# Designing a minibinder for a DUF2911 protein, residue by residue

The target, a DUF2911 domain-containing protein from Gemmatimonadota (possibly just one domain of it): MRSLTSSRYLALLVPATIGLVAAARTPTARLSGPPWISIEYPANPLDGTTRGAYLLVHAFHHGTPVQSPVRGTAEGLVAGERKSITLRFDTTSRPGVYALRKQWNDDGVWSLLISVEQHTDDVAQALVELSADGGVSAVRVPTRLERGWTIPRRVTAQEVEQSLQSRAPRTAQARR

The starting design, a 63-residue minibinder: MISNEEAAELFRRARERGEYEVYIAPFYGAIPDSVLVTFRARDTGEIKEAIMTEEKAEELFAR

Predicted structure:
């Protein structure tokens, strides 16, 4: 791996906001707050134990990897027909890291809806938009402010549909 | 998961002594512009990882 400091992928930032938001909140036992989710894409080539994964899901609690249930669906629009595929995730040797192998067809427009759940009401979600060439083009992790804290919120059904419609082929959808 | 200070040291060892392979990739979450920095020890194959902003990675790894 060469020129890692000068060229490739260094255009992306991690403010310590997950850690900073946690550090900025009121110091209490409530530090048990919600889970968080991040997406590693592409899968790390240096980790042979995750070979063949399309992406990796990282589950966090207070910035620390945590083993939490991960679930997801691939939501698709194929030739005008809505599809939904339940995704299977594999555990890895790294705590809090889960592998997703490709499980959807190459045809159509797809978005992945992935959840890390600590308890029924304690969920973080990622909406992963796929490009026409099959790669990840965007990842959205919705949040809201609550009493000065940034916390995760669920992706709405409308957000899923908008994700698909905004990337649908224009052949039939034009100016009606 | 290692600290940003430890990652800076491992990067220096990779650059100066060739002790690690280094990979930096986008890491998508609630916080924009995040990277996952992965080190693989050439002698053992052990993997170490740090999460930081691009800006922080540029700052730490330019040294």
């Amino acid at each position: 791996m060469r020129s890692l400091t000068s060229s490739r992928y260094l255009a992306l930032l991690v403010p310590a906001t997950i850690g900073l938001v946690a550090a900025a909140r009121t110091p209490t036992a409530r530090l048990s707050g919600p889970p968080w989710i991040s997406i590693e894409y592409p899968a790390n080539p240096l980790d042979g134990t995750t070979r063949g994964a399309y992406l990796l899901v990282h589950a966090f609690h207070h910035g620390t990897p945590v083993q939490s249930p991960v679930r997801g669906t691939a939501e698709g629009l194929v030739a005008g027909e809505r599809k939904s595929i339940t995704l299977r995730f594999d555990t890895t040797s790294r705590p809090g890291v889960y592998a997703l192998r490709k499980q959807w067809n190459d045809d159509g427009v797809w978005s992945l809806l992935i959840s890390v759940e600590q308890h029924t009401d304690d969920v973080a979600q990622a909406l992963v938009e796929l490009s026409a060439d099959g790669g990840v083009s965007a990842v959205r992790v919705p949040t809201r402010l609550e009493r000065g804290w940034t916390i995760p919120r669920r992706v709405t059904a409308q957000e899923v549909e908008q994700s698909l419609q905004s990337r649908a082929p224009r052949t039939a959808q034009a100016r009606r | 998961m290692i600290s940003n200070e430890e990652a800076a040291e491992l990067f220096r060892r990779a650059r100066e002594r060739g002790e690690y392979e280094v990979y930096i990739a986008p890491f998508y979450g609630a916080i924009p512009d995040s990277v996952l920095v992965t080190f693989r020890a050439r002698d053992t194959g052990e993997i170490k990882e740090a999460i930081m902003t691009e800006e922080k990675a540029e700052e730490l790894f330019a040294r």

The site on the target combines a stretch of strand from Trp36 to Tyr41, the following loop through Asn44, Pro45 and Leu46, and nearby residues including His58, Phe60, Arg94 and Val139. The binder meets it mostly with three strands, the first of which makes a backbone hydrogen bond to target Ile39. Every structure and every effect on binding described here is computed, not measured.

## Strand 1 and the loop that follows it

Binder Ile31 has no steady contact with the target, and Asp33 only grazes target Leu13. Does mutating Ile31 to Lys and Asp33 to Gly raise, lower or preserve predicted binding?

It lowers it. Neither new residue holds a contact, the binder shifts, and its Ala30 comes off target Trp36. A more flexible loop may position Ala30 less well. The starting design stays.

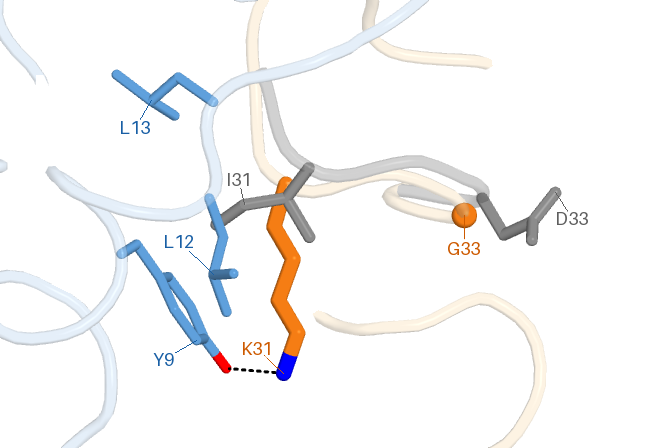
Ile31 to Lys and Asp33 to Gly near target Tyr9, Leu12 and Leu13, with old side chains in gray, new ones in orange and target residues in blue. Here and below, any dashes link polar atoms that lie close in one sampled model; the text counts only contacts that most of the models share.

Binder Tyr23 lies against target Asn44, Pro45 and Leu46, and Ile24 against target Leu4. What would you expect from Tyr23 to Leu and Ile24 to Ala, again with Asp33 to Gly?

Expect weaker binding, according to the prediction. Leu23 keeps target Pro45 and Leu46 but not Asn44, while Ala24 and Gly33 hold nothing. In the shifted pose, binder Phe27 also leaves target Ile39. The lost packing may be the cost, though no single mutation can be blamed.

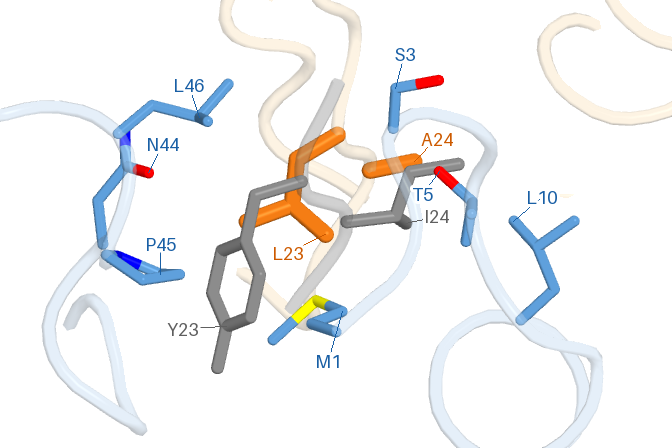
Tyr23 to Leu and Ile24 to Ala, with target residues including Asn44, Pro45 and Leu46.

Is it bad news to change binder Ile24 to Met and Asp33 to Ser, given that one rests on target Leu4 and the other brushes target Leu13?

Yes, predicted binding falls. Neither replacement finds a steady partner, and the binder moves, taking Phe27 off target Ile39 and Ala30 off target Trp36. Every variant so far replaces Asp33, so it may help shape the loop, but it never changes alone.

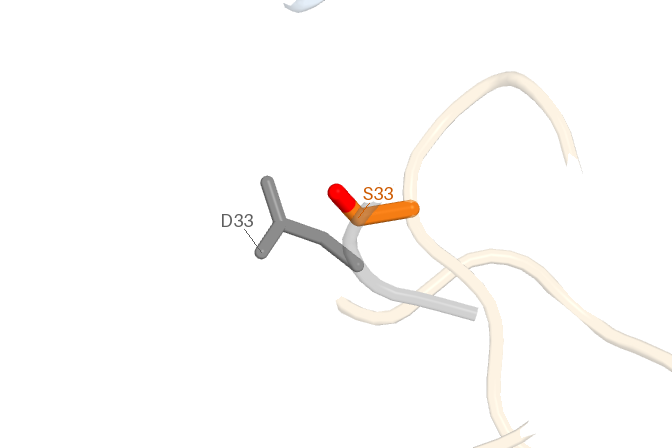
Asp33 to Ser, with no target residue close enough to be drawn.

Binder Tyr23 covers target Asn44, Pro45 and Leu46, while Gly29 skims target Ile37, Ser38 and Val141. Which way does predicted binding go with Tyr23 to Asn and Gly29 to Ser?

It goes up, making this the best design so far. Asn23 touches target Pro45 and Leu46 but not Asn44, and Ser29 skims the same residues as the glycine. The pose shifts, and binder Glu49 stops packing against target Arg94, though their salt bridge survives. These contacts don't explain the gain. Both mutations carry forward.

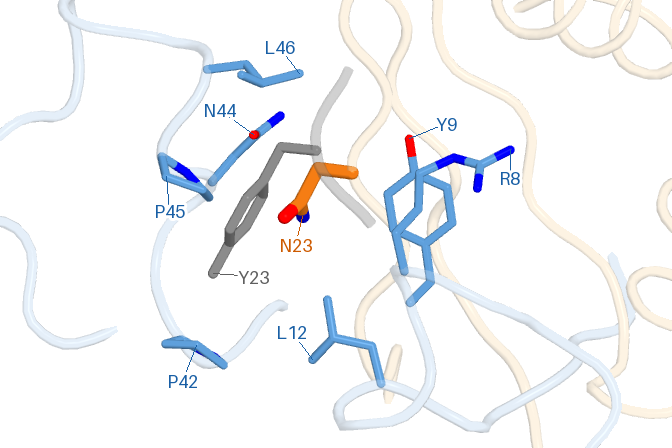
Tyr23 to Asn, with target residues including Pro42, Asn44, Pro45 and Leu46.

The new Ser29 sits lightly against the target, while Glu54 and Ala57, in the binder's second helix, make no steady contact. What should we expect from Ser29 to Ile, Glu54 to Ile and Ala57 to Val?

Expect much weaker predicted binding. No reliable pose emerges, so there are no new contacts to read. Isoleucine may be too bulky at position 29, and side chains that branch near the backbone, like isoleucine and valine, also tend to suit helices poorly.

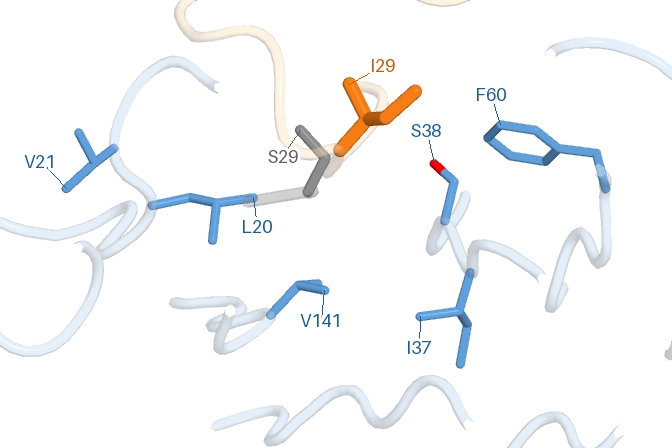
Ser29 to Ile, with target residues including Ile37, Ser38 and Val141.

## Across the face of the sheet

Binder Ala30 now rests on target Trp36 and Val141, and Ile51, in strand 3, on target Phe60. Do Ala30 to Leu and Ile51 to Val spell trouble?

They do: modelled binding weakens. Leu30 reaches the same partners as the alanine, while Val51 loses target Phe60. Binder Glu49 settles back against target Arg94 as the pose shifts. Valine is one carbon smaller than isoleucine, and the lost hydrophobic contact is a plausible cause.

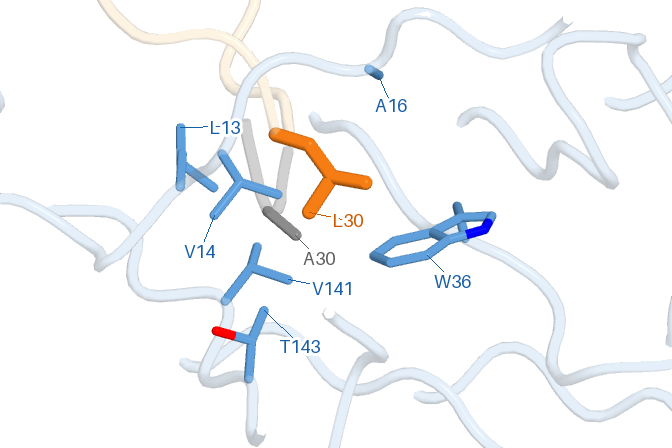
Ala30 to Leu, with target residues including Trp36, Val141 and Thr143.

Binder Tyr28 makes the backbone hydrogen bond to target Ile39 and lays its ring on target Ile39 and Val139. Binder Glu49 forms a salt bridge with target Arg94, close to the like charge of target Glu40. Do Tyr28 to Arg and Glu49 to Asp raise, lower or preserve predicted binding?

They lower it sharply. Arg28 keeps the backbone bond and target Val139 but no longer packs against Ile39. Asp49 keeps the salt bridge and is clear of target Glu40, and binder Ser29 moves onto target Ser38. The likelier culprit is the arginine, a flexible, charged substitute for a ring on a hydrophobic patch.

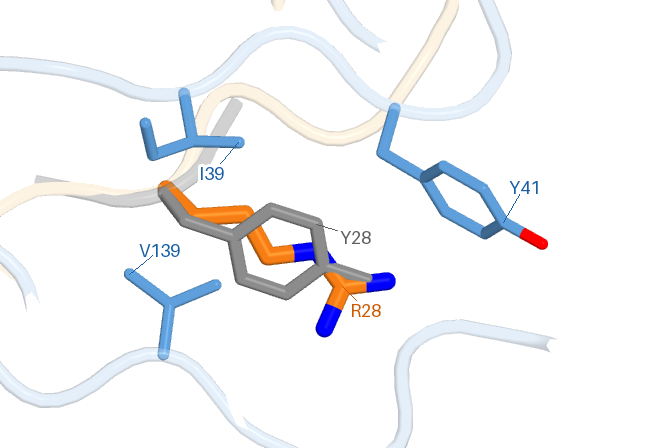
Tyr28 to Arg, with target Ile39, Tyr41 and Val139.

Binder Leu36 leans on target Glu40, whereas Glu54 and Glu55 have no steady partners. What would you expect from Leu36 to Met, Glu54 to His and Glu55 to Gln?

Binding is predicted to weaken. The pose shifts and Met36 trades target Glu40 for His58, while the helix positions still make no contact. Leucine may fit this spot better, or the lost negative charges may matter indirectly.

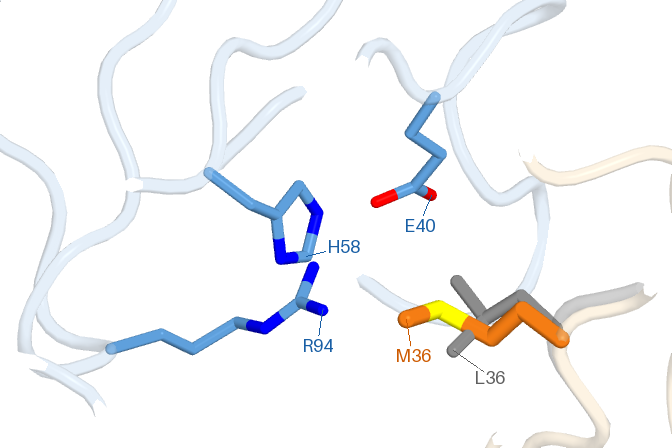
Leu36 to Met, with target Glu40, His58 and Arg94.

Binder Thr53, in strand 3, and its neighbor Glu54 both lack steady target contacts. Is there any harm in Thr53 to Val and Glu54 to Thr?

There is, as predicted binding drops. The new residues make no steady contact either, so the contacts offer no explanation, although the pose shifts. A threonine just before a helix often caps it with its hydroxyl, which valine cannot do.

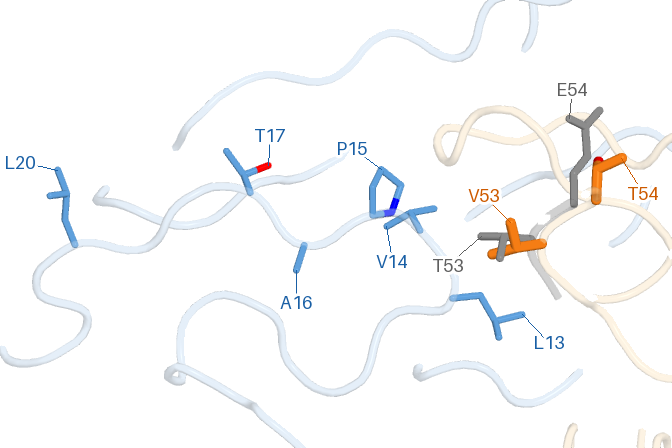
Thr53 to Val and Glu54 to Thr, near target Leu13 through Thr17 and Leu20.

Binder Phe27 nestles among target Ser38, Glu40, His58 and Phe60, while Glu58, in the second helix, holds no contact. Where do Phe27 to Arg and Glu58 to Phe take predicted binding?

A long way down. Arg27 keeps target Ser38 and Phe60, but loses His58 and, despite its opposite charge, Glu40. Binder Phe58 finds no partner. In the new pose Ser29 gains target Ser38, but Ile51 leaves target Phe60 and binder Arg40 loses its hydrogen bond to the backbone of target Leu46. This suggests that the ring at 27 helps seat the whole sheet.

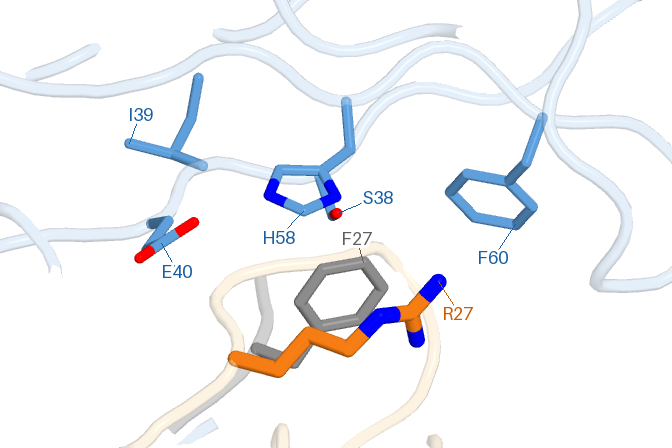
Phe27 to Arg, with target Ser38, Ile39, Glu40, His58 and Phe60.

Binder Pro26 grazes target Ile39 and Tyr41, Arg40 both packs on target Leu46 and bonds to its backbone, and Glu49 pairs with target Arg94. What might follow from Pro26 to Ala, Arg40 to Asn and Glu49 to Thr?

Expect a steep fall in predicted binding, with no trustworthy pose. Asparagine is probably too short to stand in for arginine, threonine cannot form a salt bridge, and alanine lacks proline's rigidity. Any of these could contribute.

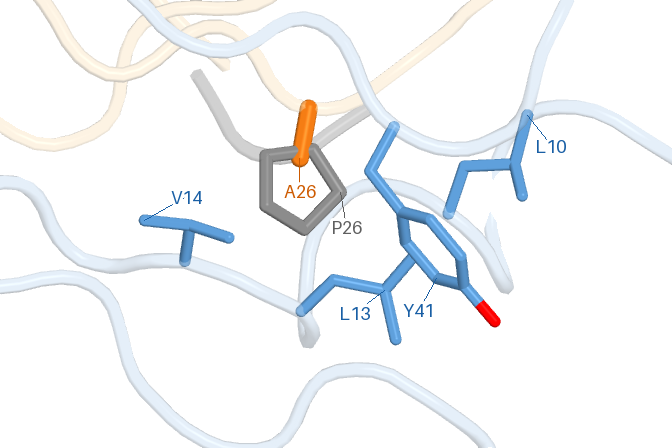
Pro26 to Ala, with target Leu10, Leu13, Val14 and Tyr41.

Binder Tyr28 covers target Ile39 and Val139, Ile51 meets target Phe60, and Lys56 has no steady partner. Are Tyr28 to Val, Ile51 to Phe and Lys56 to Gln bad news?

Yes, very bad news for predicted binding, and again the binder's placement is uncertain. Valine is hydrophobic but may be too small to replace the ring at 28, while phenylalanine may crowd position 51.

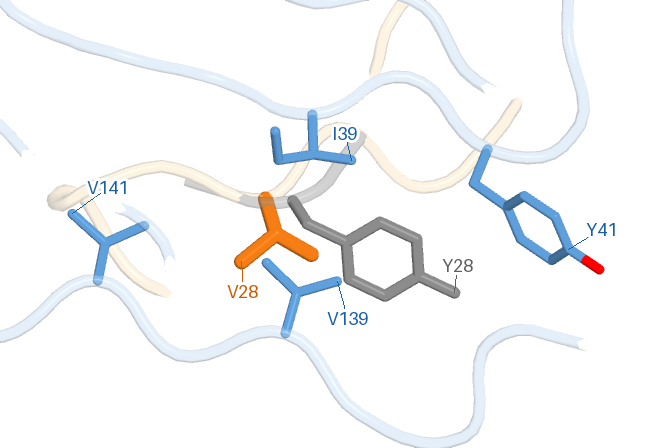
Tyr28 to Val, with target Ile39, Tyr41, Val139 and Val141.

## Along the target's Asn44 loop and strand edge

Binder Asn23 touches target Pro45 and Leu46, while Ile31 and Glu54 hold no contacts. Does returning Asn23 to Tyr, along with Ile31 to Phe and Glu54 to Arg, raise, lower or preserve predicted binding?

It lowers it. The pose shifts, Tyr23 regains target Asn44, Phe31 brushes target Trp36 and Arg54 stays unengaged. The added contacts don't account for the decline. The result fits a preference for asparagine over tyrosine at 23, but the other mutations could equally be responsible.

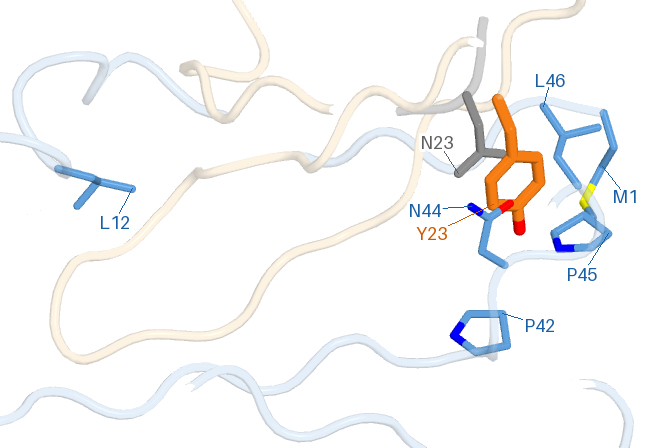
Asn23 to Tyr, with target residues including Pro42, Asn44, Pro45 and Leu46.

In the best design so far, binder Ile24 and Ile31 have no steady contacts, and Ser29 skims target Ile37, Ser38 and Val141. What would you expect from Ile24 to Tyr, Ser29 to Trp and Ile31 to Ser?

Expect far weaker binding in the model, which cannot place the binder with confidence. As with isoleucine, a large residue at 29 may not fit against the target's strand. Replacing both isoleucines could also disturb the binder's own packing.

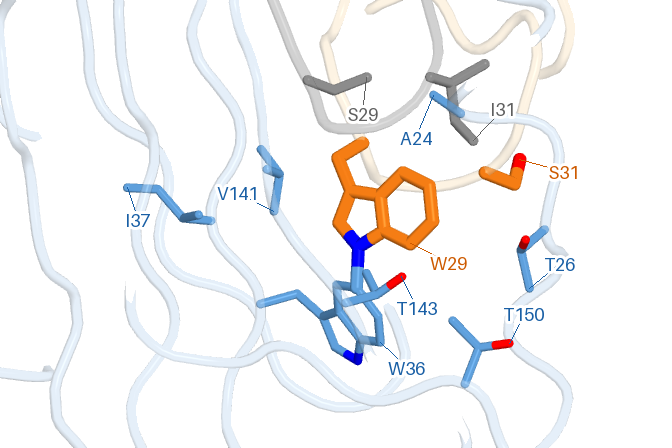
Ser29 to Trp and Ile31 to Ser, with target residues including Trp36, Ile37, Val141 and Thr143.

Binder Thr38 hydrogen bonds to target Asn44 and lies against both Asn44 and Leu46, while Ala25 and Ser34 have no steady partners. Is it bad news to mutate Ala25 to Ser, Ser34 to Gln and Thr38 to Met?

No, it's very good news: predicted binding rises greatly, and all three mutations join the best design so far. Met38 gives up the hydrogen bond but stretches across target Asn44, Leu46 and Asp47. Ser25 now supplies a hydrogen bond to target Asn44, and Gln34 makes no steady contact.

As the pose shifts, binder Asn23 gains hydrogen bonding to target Asn44, including a backbone bond. Binder Met1 lands on target Phe60 and Pro65, while Ile47 leaves target Leu46. The gain probably comes from surrounding that asparagine's amide with polar partners while covering more of its loop, though no mutation is tested alone.

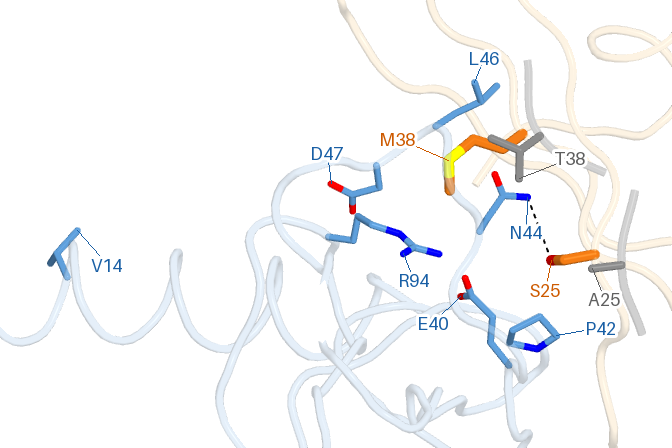
Thr38 to Met and Ala25 to Ser, with target residues including Pro42, Asn44, Leu46 and Asp47.

Binder Asn23 now bonds to target Asn44 and rests along Asn44, Pro45 and Leu46, while Tyr28 still holds target Ile39 and Val139. Do Asn23 to Phe and Tyr28 to Phe raise, lower or preserve predicted binding?

They roughly preserve it, so the best design so far stands. The pose shifts, and Phe23 keeps the packing and the backbone bond but loses the other hydrogen bond to target Asn44. Phe28 keeps the tyrosine's contacts and adds target Tyr41. The ring at 28 seems to matter more than its hydroxyl, although a gain at one position could mask a loss at the other.

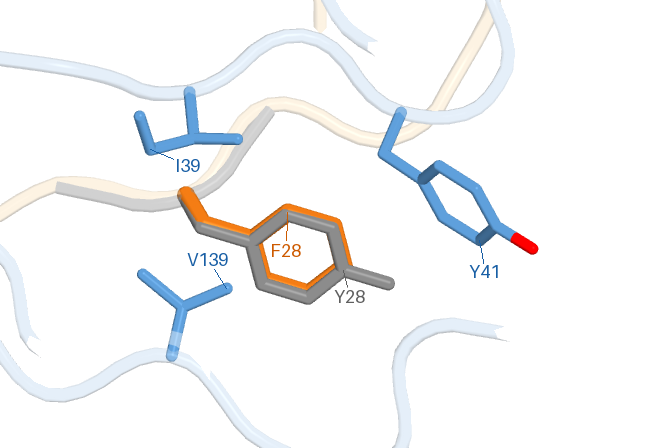
Tyr28 to Phe, with target Ile39, Tyr41 and Val139.

## The whole interface

The best design overall carries Tyr23 to Asn, Ala25 to Ser, Gly29 to Ser, Ser34 to Gln and Thr38 to Met. It has a confidently modelled interface and is predicted to bind far better than the start.

Its sequence: MISNEEAAELFRRARERGEYEVNISPFYSAIPDQVLVMFRARDTGEIKEAIMTEEKAEELFAR

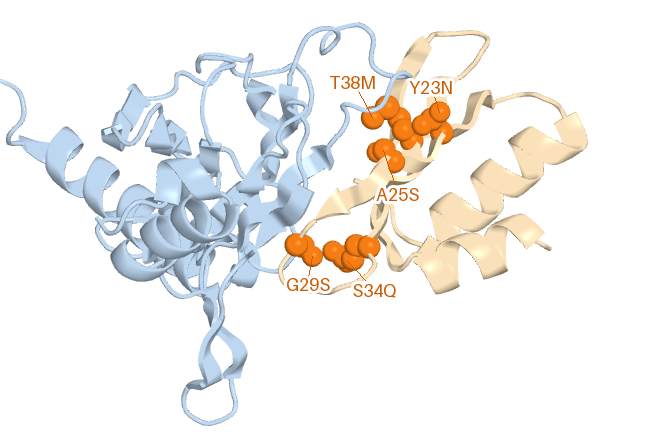
The final complex, with the target in pale blue, the binder in pale orange and the side chains that differ from the start as orange spheres.

So what does this target want? Since mutations always come in groups, each preference is an inference. Along the target's strand, the predictions favor aromatic rings on the binder: Phe27 against target His58 and Phe60, and Tyr or Phe at 28 over target Ile39 and Val139, with the backbone hydrogen bond intact. Next to these they favor a small residue at 29, and keeping binder Ala30, Leu36 and Ile51.

At the target's Asn44 loop, they favor a small hydrogen-bonding side chain at binder position 25 together with a long, flexible, nonpolar one at 38. Position 23 appears more tolerant, taking Asn or Phe while a backbone bond holds. The best design also retains binder Arg40 against target Leu46, and Glu49 paired with target Arg94.

The predictions argue against arginine in place of either ring, valine at 28, bulk at 29 and resizing Ile51. They also advise care with binder Ile31, Asp33 and Glu54, which have little or no contact with the target, yet every variant that changes one is predicted to bind less well.